# Design review: an antibody Fv against MazF

The target is the mRNA interferase MazF from Actinomycetes, a member of a family of bacterial toxins that cleave RNA.

Target sequence: MSRWLKPWEVWWLDFDPTAGHEQRGHRPALVVSSPFHLALTGGALVSVLPLTSRERPGWLHRVRIDIPGHRAGWAITEQIRTVSAARLTGRTPIHRLTPEQVAEVRSVLRQMIDL

Starting heavy and light variable domains: VH: QVQLVQSGAEVKKPGSSVKVSCKASGGTLSNHFISWVRQAPGQGLEWMGWIVPKYGIPNYAQKFQGRVIITADESSNTAYMELNSLKSEDTAVYYCAKNGQSITRYGLNYDGRGLDIWGQGTMVTVSS VL: DIVLTQTPLSLPVSLGDQASISCRSSQSAVDPFGDDNLHWYLQKPGQSPKLLIYKASNRFSGVPDRFSGSGSGTDFTLKISRVEAEDLGVYFCSQTGLAFRTTFGAGTKLELK

The site includes the target's N-terminal loop (Met1 to Pro7), a helical stretch from Pro35 to Thr41, the loop after it (Gly42 to Ala44), and nearby residues such as Trp11 and Leu88. Binder residues are always marked heavy or light, and unmarked residues belong to the target. Numbering runs sequentially along each chain and follows no antibody scheme. All structures and outcomes here are model predictions, and none comes from an experiment. Each trial is compared with the parent sequence, the best design up to that point.

Trial 1. Changing heavy tyrosine 106 to leucine and heavy leucine 108 to phenylalanine probably leaves the binder holding the target far less tightly. In the parent, heavy Tyr106 rests against Trp4, while heavy Leu108 contacts Leu38 and forms a main-chain hydrogen bond with Leu5. The variant has no reliable pose. A bulkier ring at heavy 108 may disturb that backbone pairing, but either edit could be responsible, and both are dropped.

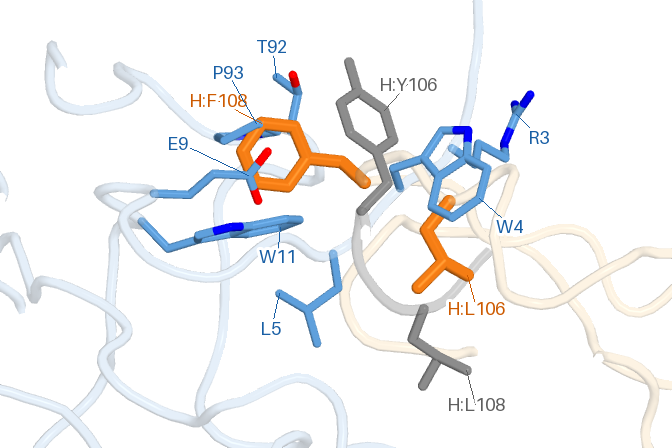
Heavy Tyr106 to leucine and heavy Leu108 to phenylalanine, overlaid on the parent pose near Arg3, Trp4 and Leu5, with old side chains gray, new ones orange and target residues blue. Each close-up shows one of several predicted models, with close polar atoms joined by dashes; the description keeps to bonds found in a majority of the models.

Trial 2. With heavy tyrosine 106 to glutamate and light proline 32 to methionine, predicted affinity turns out higher. Heavy Glu106 keeps the contact with Trp4 and adds salt bridges to Lys6 and Arg96. Light Met32 lies against Trp11 and Leu88, as the proline did, and heavy Tyr110 shifts its packing from Leu5 to Arg3. An acid between two basic residues is the likeliest explanation, although the edits are not tested separately. Both enter the parent sequence.

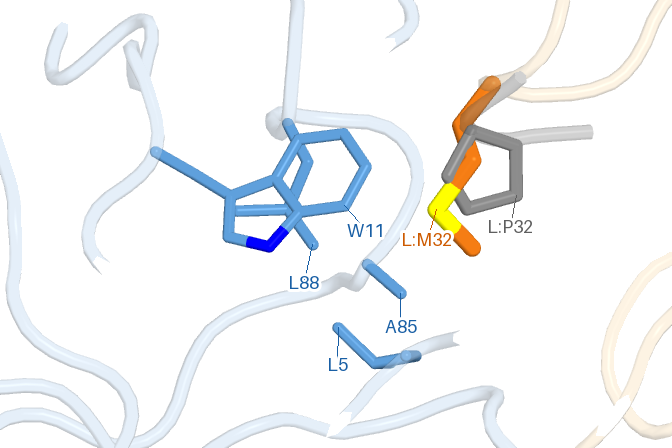
Light Pro32 to methionine, beside Leu5, Trp11, Ala85 and Leu88.

Trial 3. Combining heavy glycine 107 to serine, heavy tyrosine 110 to tryptophan and light phenylalanine 100 to tyrosine is a large predicted loss for binding. In the parent, heavy Gly107 grazes Trp4 through Pro7 and Leu38, heavy Tyr110 pairs its backbone with Arg3, and light Phe100 covers Gly42. No dependable complex emerges. All three edits add bulk, so crowding is plausible, and none is kept.

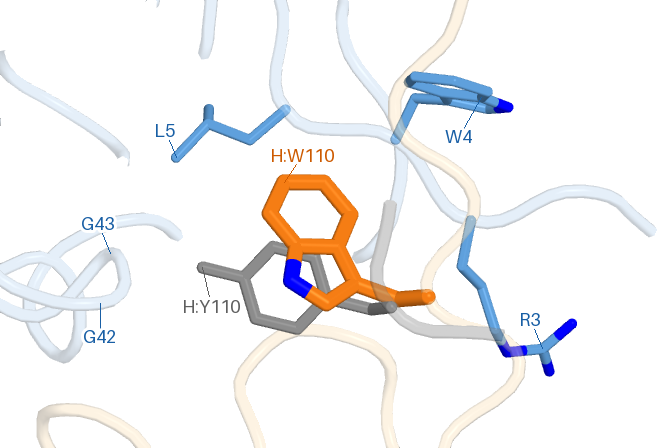
Heavy Tyr110 to tryptophan, overlaid on the parent pose near Arg3, Leu5 and Gly43.

Trial 4. With heavy arginine 105 to glutamate and light asparagine 37 to aspartate, modelled binding improves. Heavy 105 only brushes Pro35 before and after, and light 37 has no stable contact in either form. The one addition is light Met32 reaching Leu5. Direct contacts explain little here, though a more negative binder may suit a site bearing Arg3, Lys6 and Arg96. Both edits are carried forward.

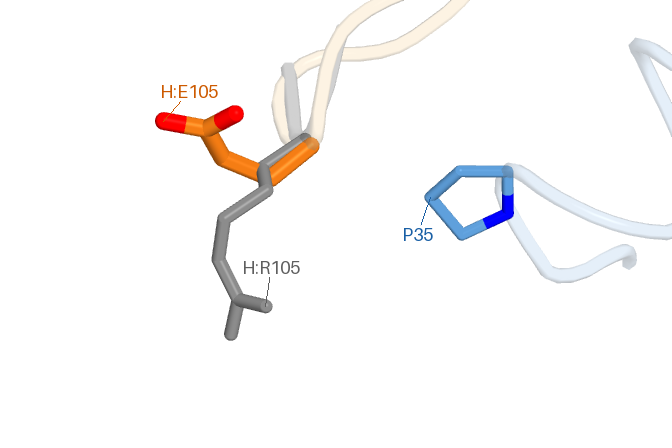
Heavy Arg105 to glutamate, near Pro35.

Trial 5. The complex bearing heavy phenylalanine 33 to leucine, heavy threonine 104 to tyrosine and heavy aspartate 111 to tyrosine is predicted to be much looser than the parent's. Heavy Phe33 normally lies over Gly42, heavy Thr104 skims Trp4 and Pro35, and heavy Asp111 hydrogen-bonds to Ser2 and the Arg3 backbone. The variant cannot be placed reliably. Tyrosine seems a poor substitute for that compact acceptor, but the other edits may contribute. The parent stands.

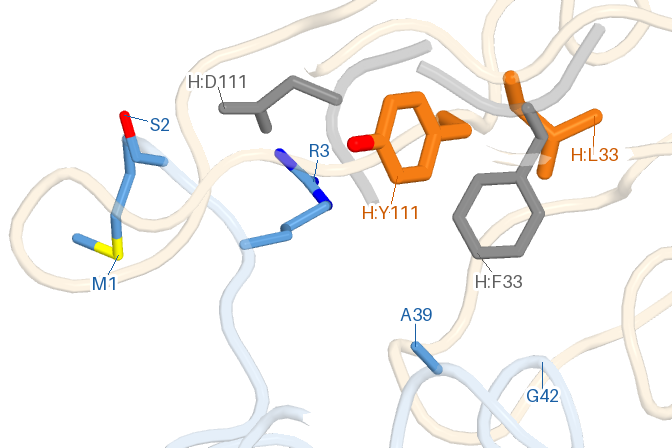
Heavy Asp111 to tyrosine and heavy Phe33 to leucine, overlaid on the parent pose near Ser2, Arg3 and Gly42.

Trial 6. Carrying heavy phenylalanine 33 to leucine and light leucine 98 to isoleucine, the design is predicted to be a far weaker binder. Light Ile98 retains the contact with Ala44, whereas heavy Leu33 no longer holds Gly42. Glycine leaves its backbone exposed, which a flat ring can cover well, so the missing ring is the more likely cause. Neither edit is retained.

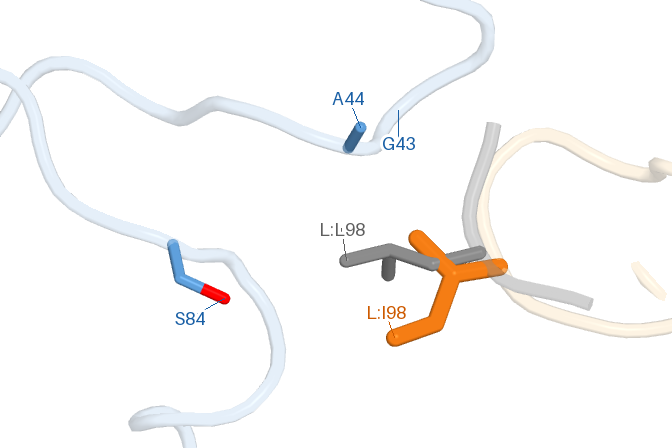
Light Leu98 to isoleucine, near Gly43, Ala44 and Ser84.

Trial 7. Changing heavy glutamate 106 to serine and heavy tyrosine 110 to tryptophan is expected to leave the binder gripping much less tightly. Heavy Ser106 loses both salt bridges and the packing against Trp4. Heavy Trp110 preserves the Arg3 contacts and reaches Leu5 and Gly43, but heavy Asp111 loses its bond to the Arg3 backbone and light Met32 loses Leu5. The larger ring may displace its neighbours, and its extra contacts apparently cannot offset the losses. Both edits are discarded.

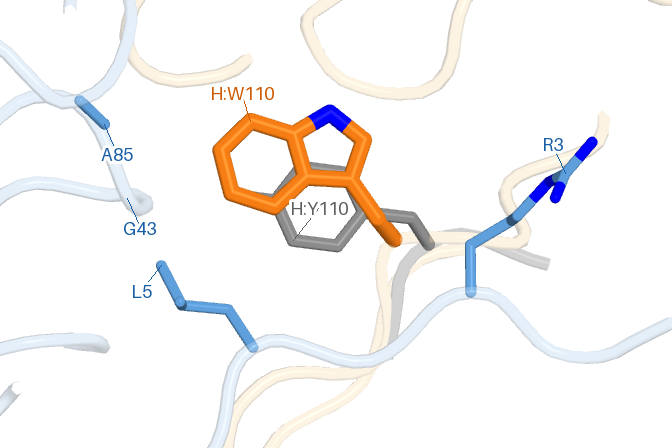
Heavy Tyr110 to tryptophan, among Arg3, Leu5, Gly43 and Ala85.

Trial 8. After heavy glycine 107 to isoleucine and heavy aspartate 111 to methionine, computed affinity is far lower. No credible pose remains. Isoleucine puts a branched side chain where glycine sits close to the N-terminal loop, and methionine lacks the carboxylate suited to bonding with Ser2 and Arg3. Either could suffice, and the parent is unchanged.

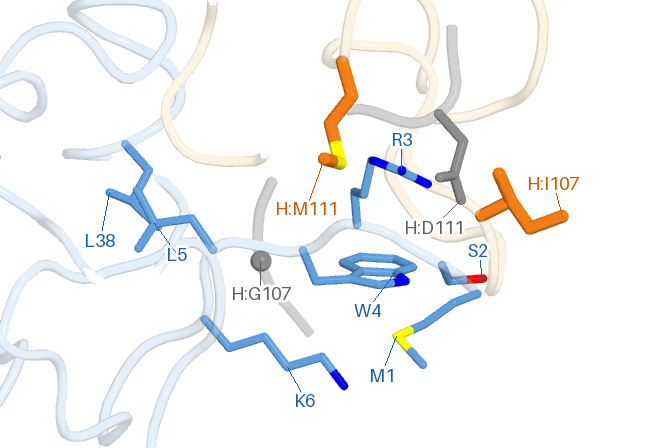
Heavy Gly107 to isoleucine and heavy Asp111 to methionine, overlaid on the parent pose near Met1 through Lys6 and Leu38.

Trial 9. Pairing heavy glutamate 106 to methionine with heavy glycine 107 to alanine is a major loss for predicted binding. Again the complex cannot be modelled with confidence. Methionine cannot form the salt bridges with Lys6 and Arg96, and even a methyl group at heavy 107 may crowd the target or restrict the loop's shape. The two effects cannot be separated, and neither edit stays.

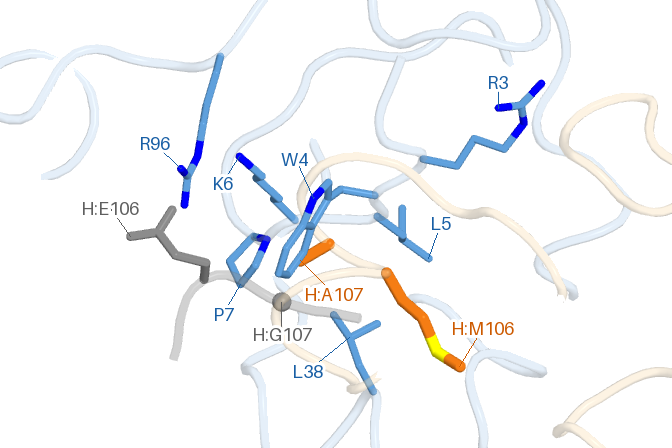
Heavy Glu106 to methionine and heavy Gly107 to alanine, overlaid on the parent pose near Trp4, Lys6, Leu38 and Arg96.

Trial 10. With light methionine 32 to phenylalanine and light phenylalanine 100 to glutamine, predicted binding worsens. Light Phe32 keeps Leu5, Trp11 and Leu88 and adds Ala85. Light Gln100 stays against Gly42 and hydrogen-bonds to its backbone. Further gains include a salt bridge from light Asp31 to Arg3 and a bond from the light Phe33 backbone to Arg91. These contacts do not explain the decline, although burying a polar amide in place of a ring could carry a cost. The parent is kept.

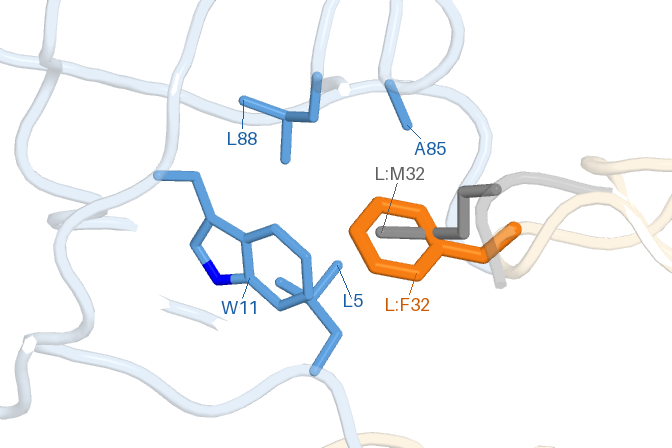
Light Met32 to phenylalanine, beside Leu5, Trp11, Ala85 and Leu88.

Trial 11. The complex with heavy phenylalanine 33 to leucine and light phenylalanine 33 to isoleucine is predicted to be far looser than the parent's. The heavy ring ordinarily covers Gly42, and the light ring sits against Arg3, Trp4 and Trp11. Without them, no trustworthy pose is found. The light ring looks well matched to its aromatic and cationic neighbours, but heavy Leu33 also features in trials 5 and 6, so the light edit's share is unknown. Both are dropped.

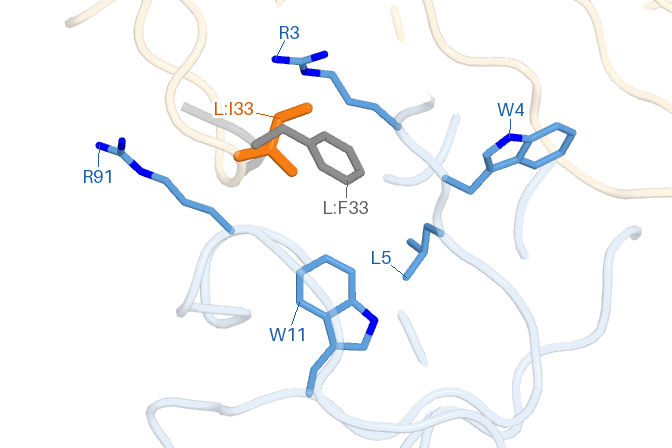
Light Phe33 to isoleucine, overlaid on the parent pose near Arg3, Trp4, Trp11 and Arg91.

Trial 12. Carrying heavy tyrosine 55 to phenylalanine and heavy isoleucine 57 to lysine, the design is expected to be a much weaker binder. Heavy Phe55 keeps Phe36 and Ala39 but loses Pro35, while heavy Lys57 keeps Leu40 but loses Phe36. A positive charge against this nonpolar helix face is a plausible cause, though it is not isolated. Neither edit goes forward.

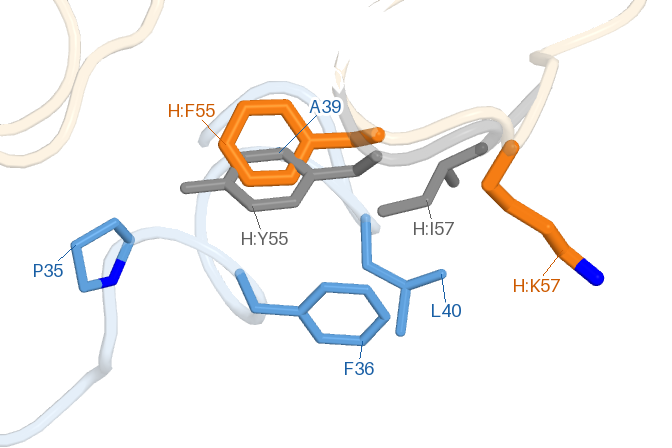
Heavy Tyr55 to phenylalanine and heavy Ile57 to lysine, beside Pro35, Phe36, Ala39 and Leu40.

Trial 13. Changing heavy tyrosine 55 to glutamate and light alanine 99 to glycine probably leaves the binder holding the target about as tightly. Heavy Glu55 retains Phe36 and Ala39 and gives up Pro35. Light 99 stays at the fringe of Thr41, Gly42 and Ala44, and heavy Trp50 gains Thr41. Since Pro35 is lost here without an overall penalty, heavy Lys57 becomes the stronger suspect in trial 12. The parent remains in place.

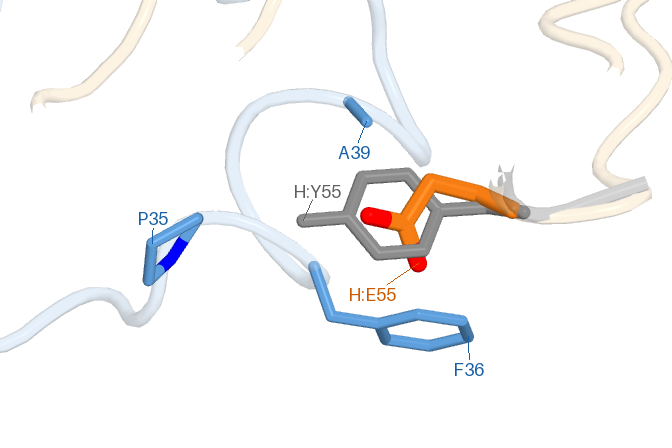
Heavy Tyr55 to glutamate, beside Pro35, Phe36 and Ala39.

Trial 14. Following heavy glycine 107 to glutamine, heavy asparagine 109 to leucine and heavy aspartate 111 to tryptophan, modelled affinity turns out far lower. The variant has no settled pose. The edits fill the narrow space at heavy 107, alter the contact of heavy Asn109 with Trp4, and remove the acid that bonds to Ser2 and Arg3. Together they probably disrupt the fit along the N-terminal loop, and all are rejected.

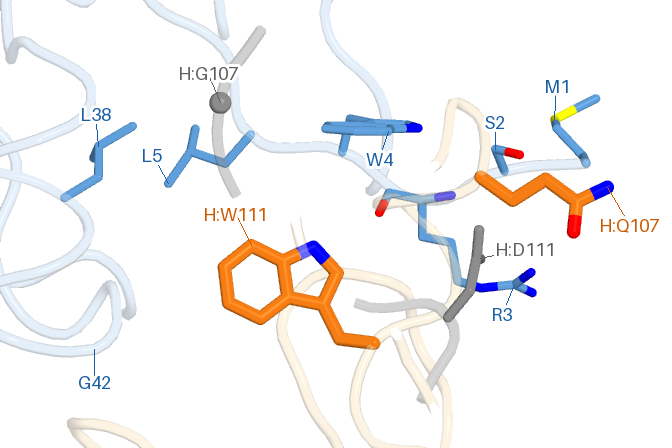
Heavy Asp111 to tryptophan and heavy Gly107 to glutamine, overlaid on the parent pose near Ser2, Arg3, Trp4 and Leu38.

Trial 15. Combining heavy proline 58 to alanine, heavy tyrosine 110 to phenylalanine and heavy leucine 115 to phenylalanine is a predicted gain for binding. Heavy Phe110 keeps the packing and backbone bond with Arg3, suggesting that the hydroxyl is dispensable. Heavy 58 and 115 make no lasting target contact before or after, and heavy Trp50 loses Gly42. The contacts do not account for the gain, which could reflect changes in loop shape. All three edits are kept.

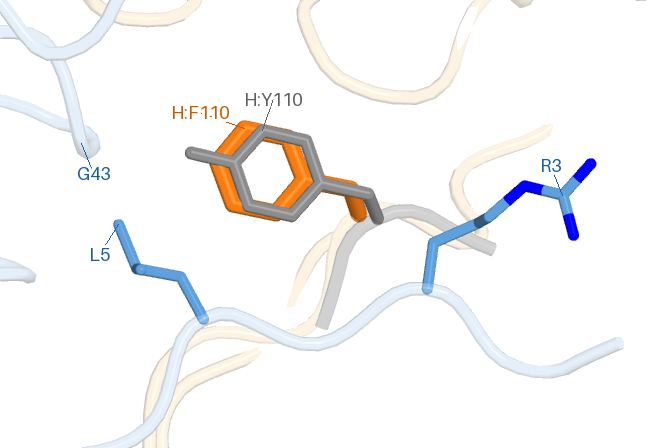
Heavy Tyr110 to phenylalanine, near Arg3, Leu5 and Gly43.

The best design combines the edits of trials 2, 4 and 15. It is predicted to bind far better than the start, with a confidently modelled interface.

Final sequences: VH: QVQLVQSGAEVKKPGSSVKVSCKASGGTLSNHFISWVRQAPGQGLEWMGWIVPKYGIANYAQKFQGRVIITADESSNTAYMELNSLKSEDTAVYYCAKNGQSITEEGLNFDGRGFDIWGQGTMVTVSS VL: DIVLTQTPLSLPVSLGDQASISCRSSQSAVDMFGDDDLHWYLQKPGQSPKLLIYKASNRFSGVPDRFSGSGSGTDFTLKISRVEAEDLGVYFCSQTGLAFRTTFGAGTKLELK

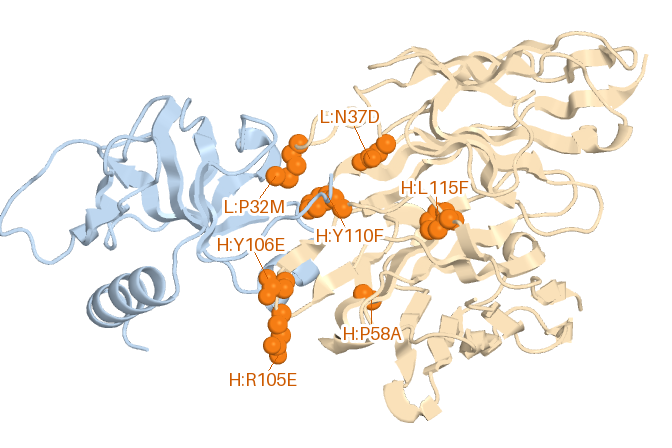
The final complex, with the target pale blue, the binder pale orange and side chains that differ from the start as orange spheres.

The predictions favor a heavy CDR3 that follows the target's N-terminal loop, with backbone bonds from heavy 108 to Leu5 and heavy 110 to Arg3. They favor glutamate at heavy 106 for Lys6 and Arg96, glycine at heavy 107, phenylalanine or tyrosine at heavy 110, and aspartate at heavy 111 for Ser2 and Arg3. Light Asp35 supplies another salt bridge to Arg3, and added negative charge at heavy 105 and light 37 appears welcome.

Around this core, the preferred designs keep rings over Gly42 at heavy 33 and light 100, light Phe33 against Trp4 and Trp11, and light Met32 against Leu5, Trp11 and Leu88. Nonpolar heavy Ile57 and Ile103 cover the helix, while heavy 55 seems more tolerant. The changes to avoid are any side chain at heavy 107, loss of the acids at heavy 106 or 111, tryptophan at heavy 110, leucine at heavy 33 and lysine at heavy 57. Each appears only alongside other edits, so these cautions are inferences, strongest where the poor predicted outcome recurs.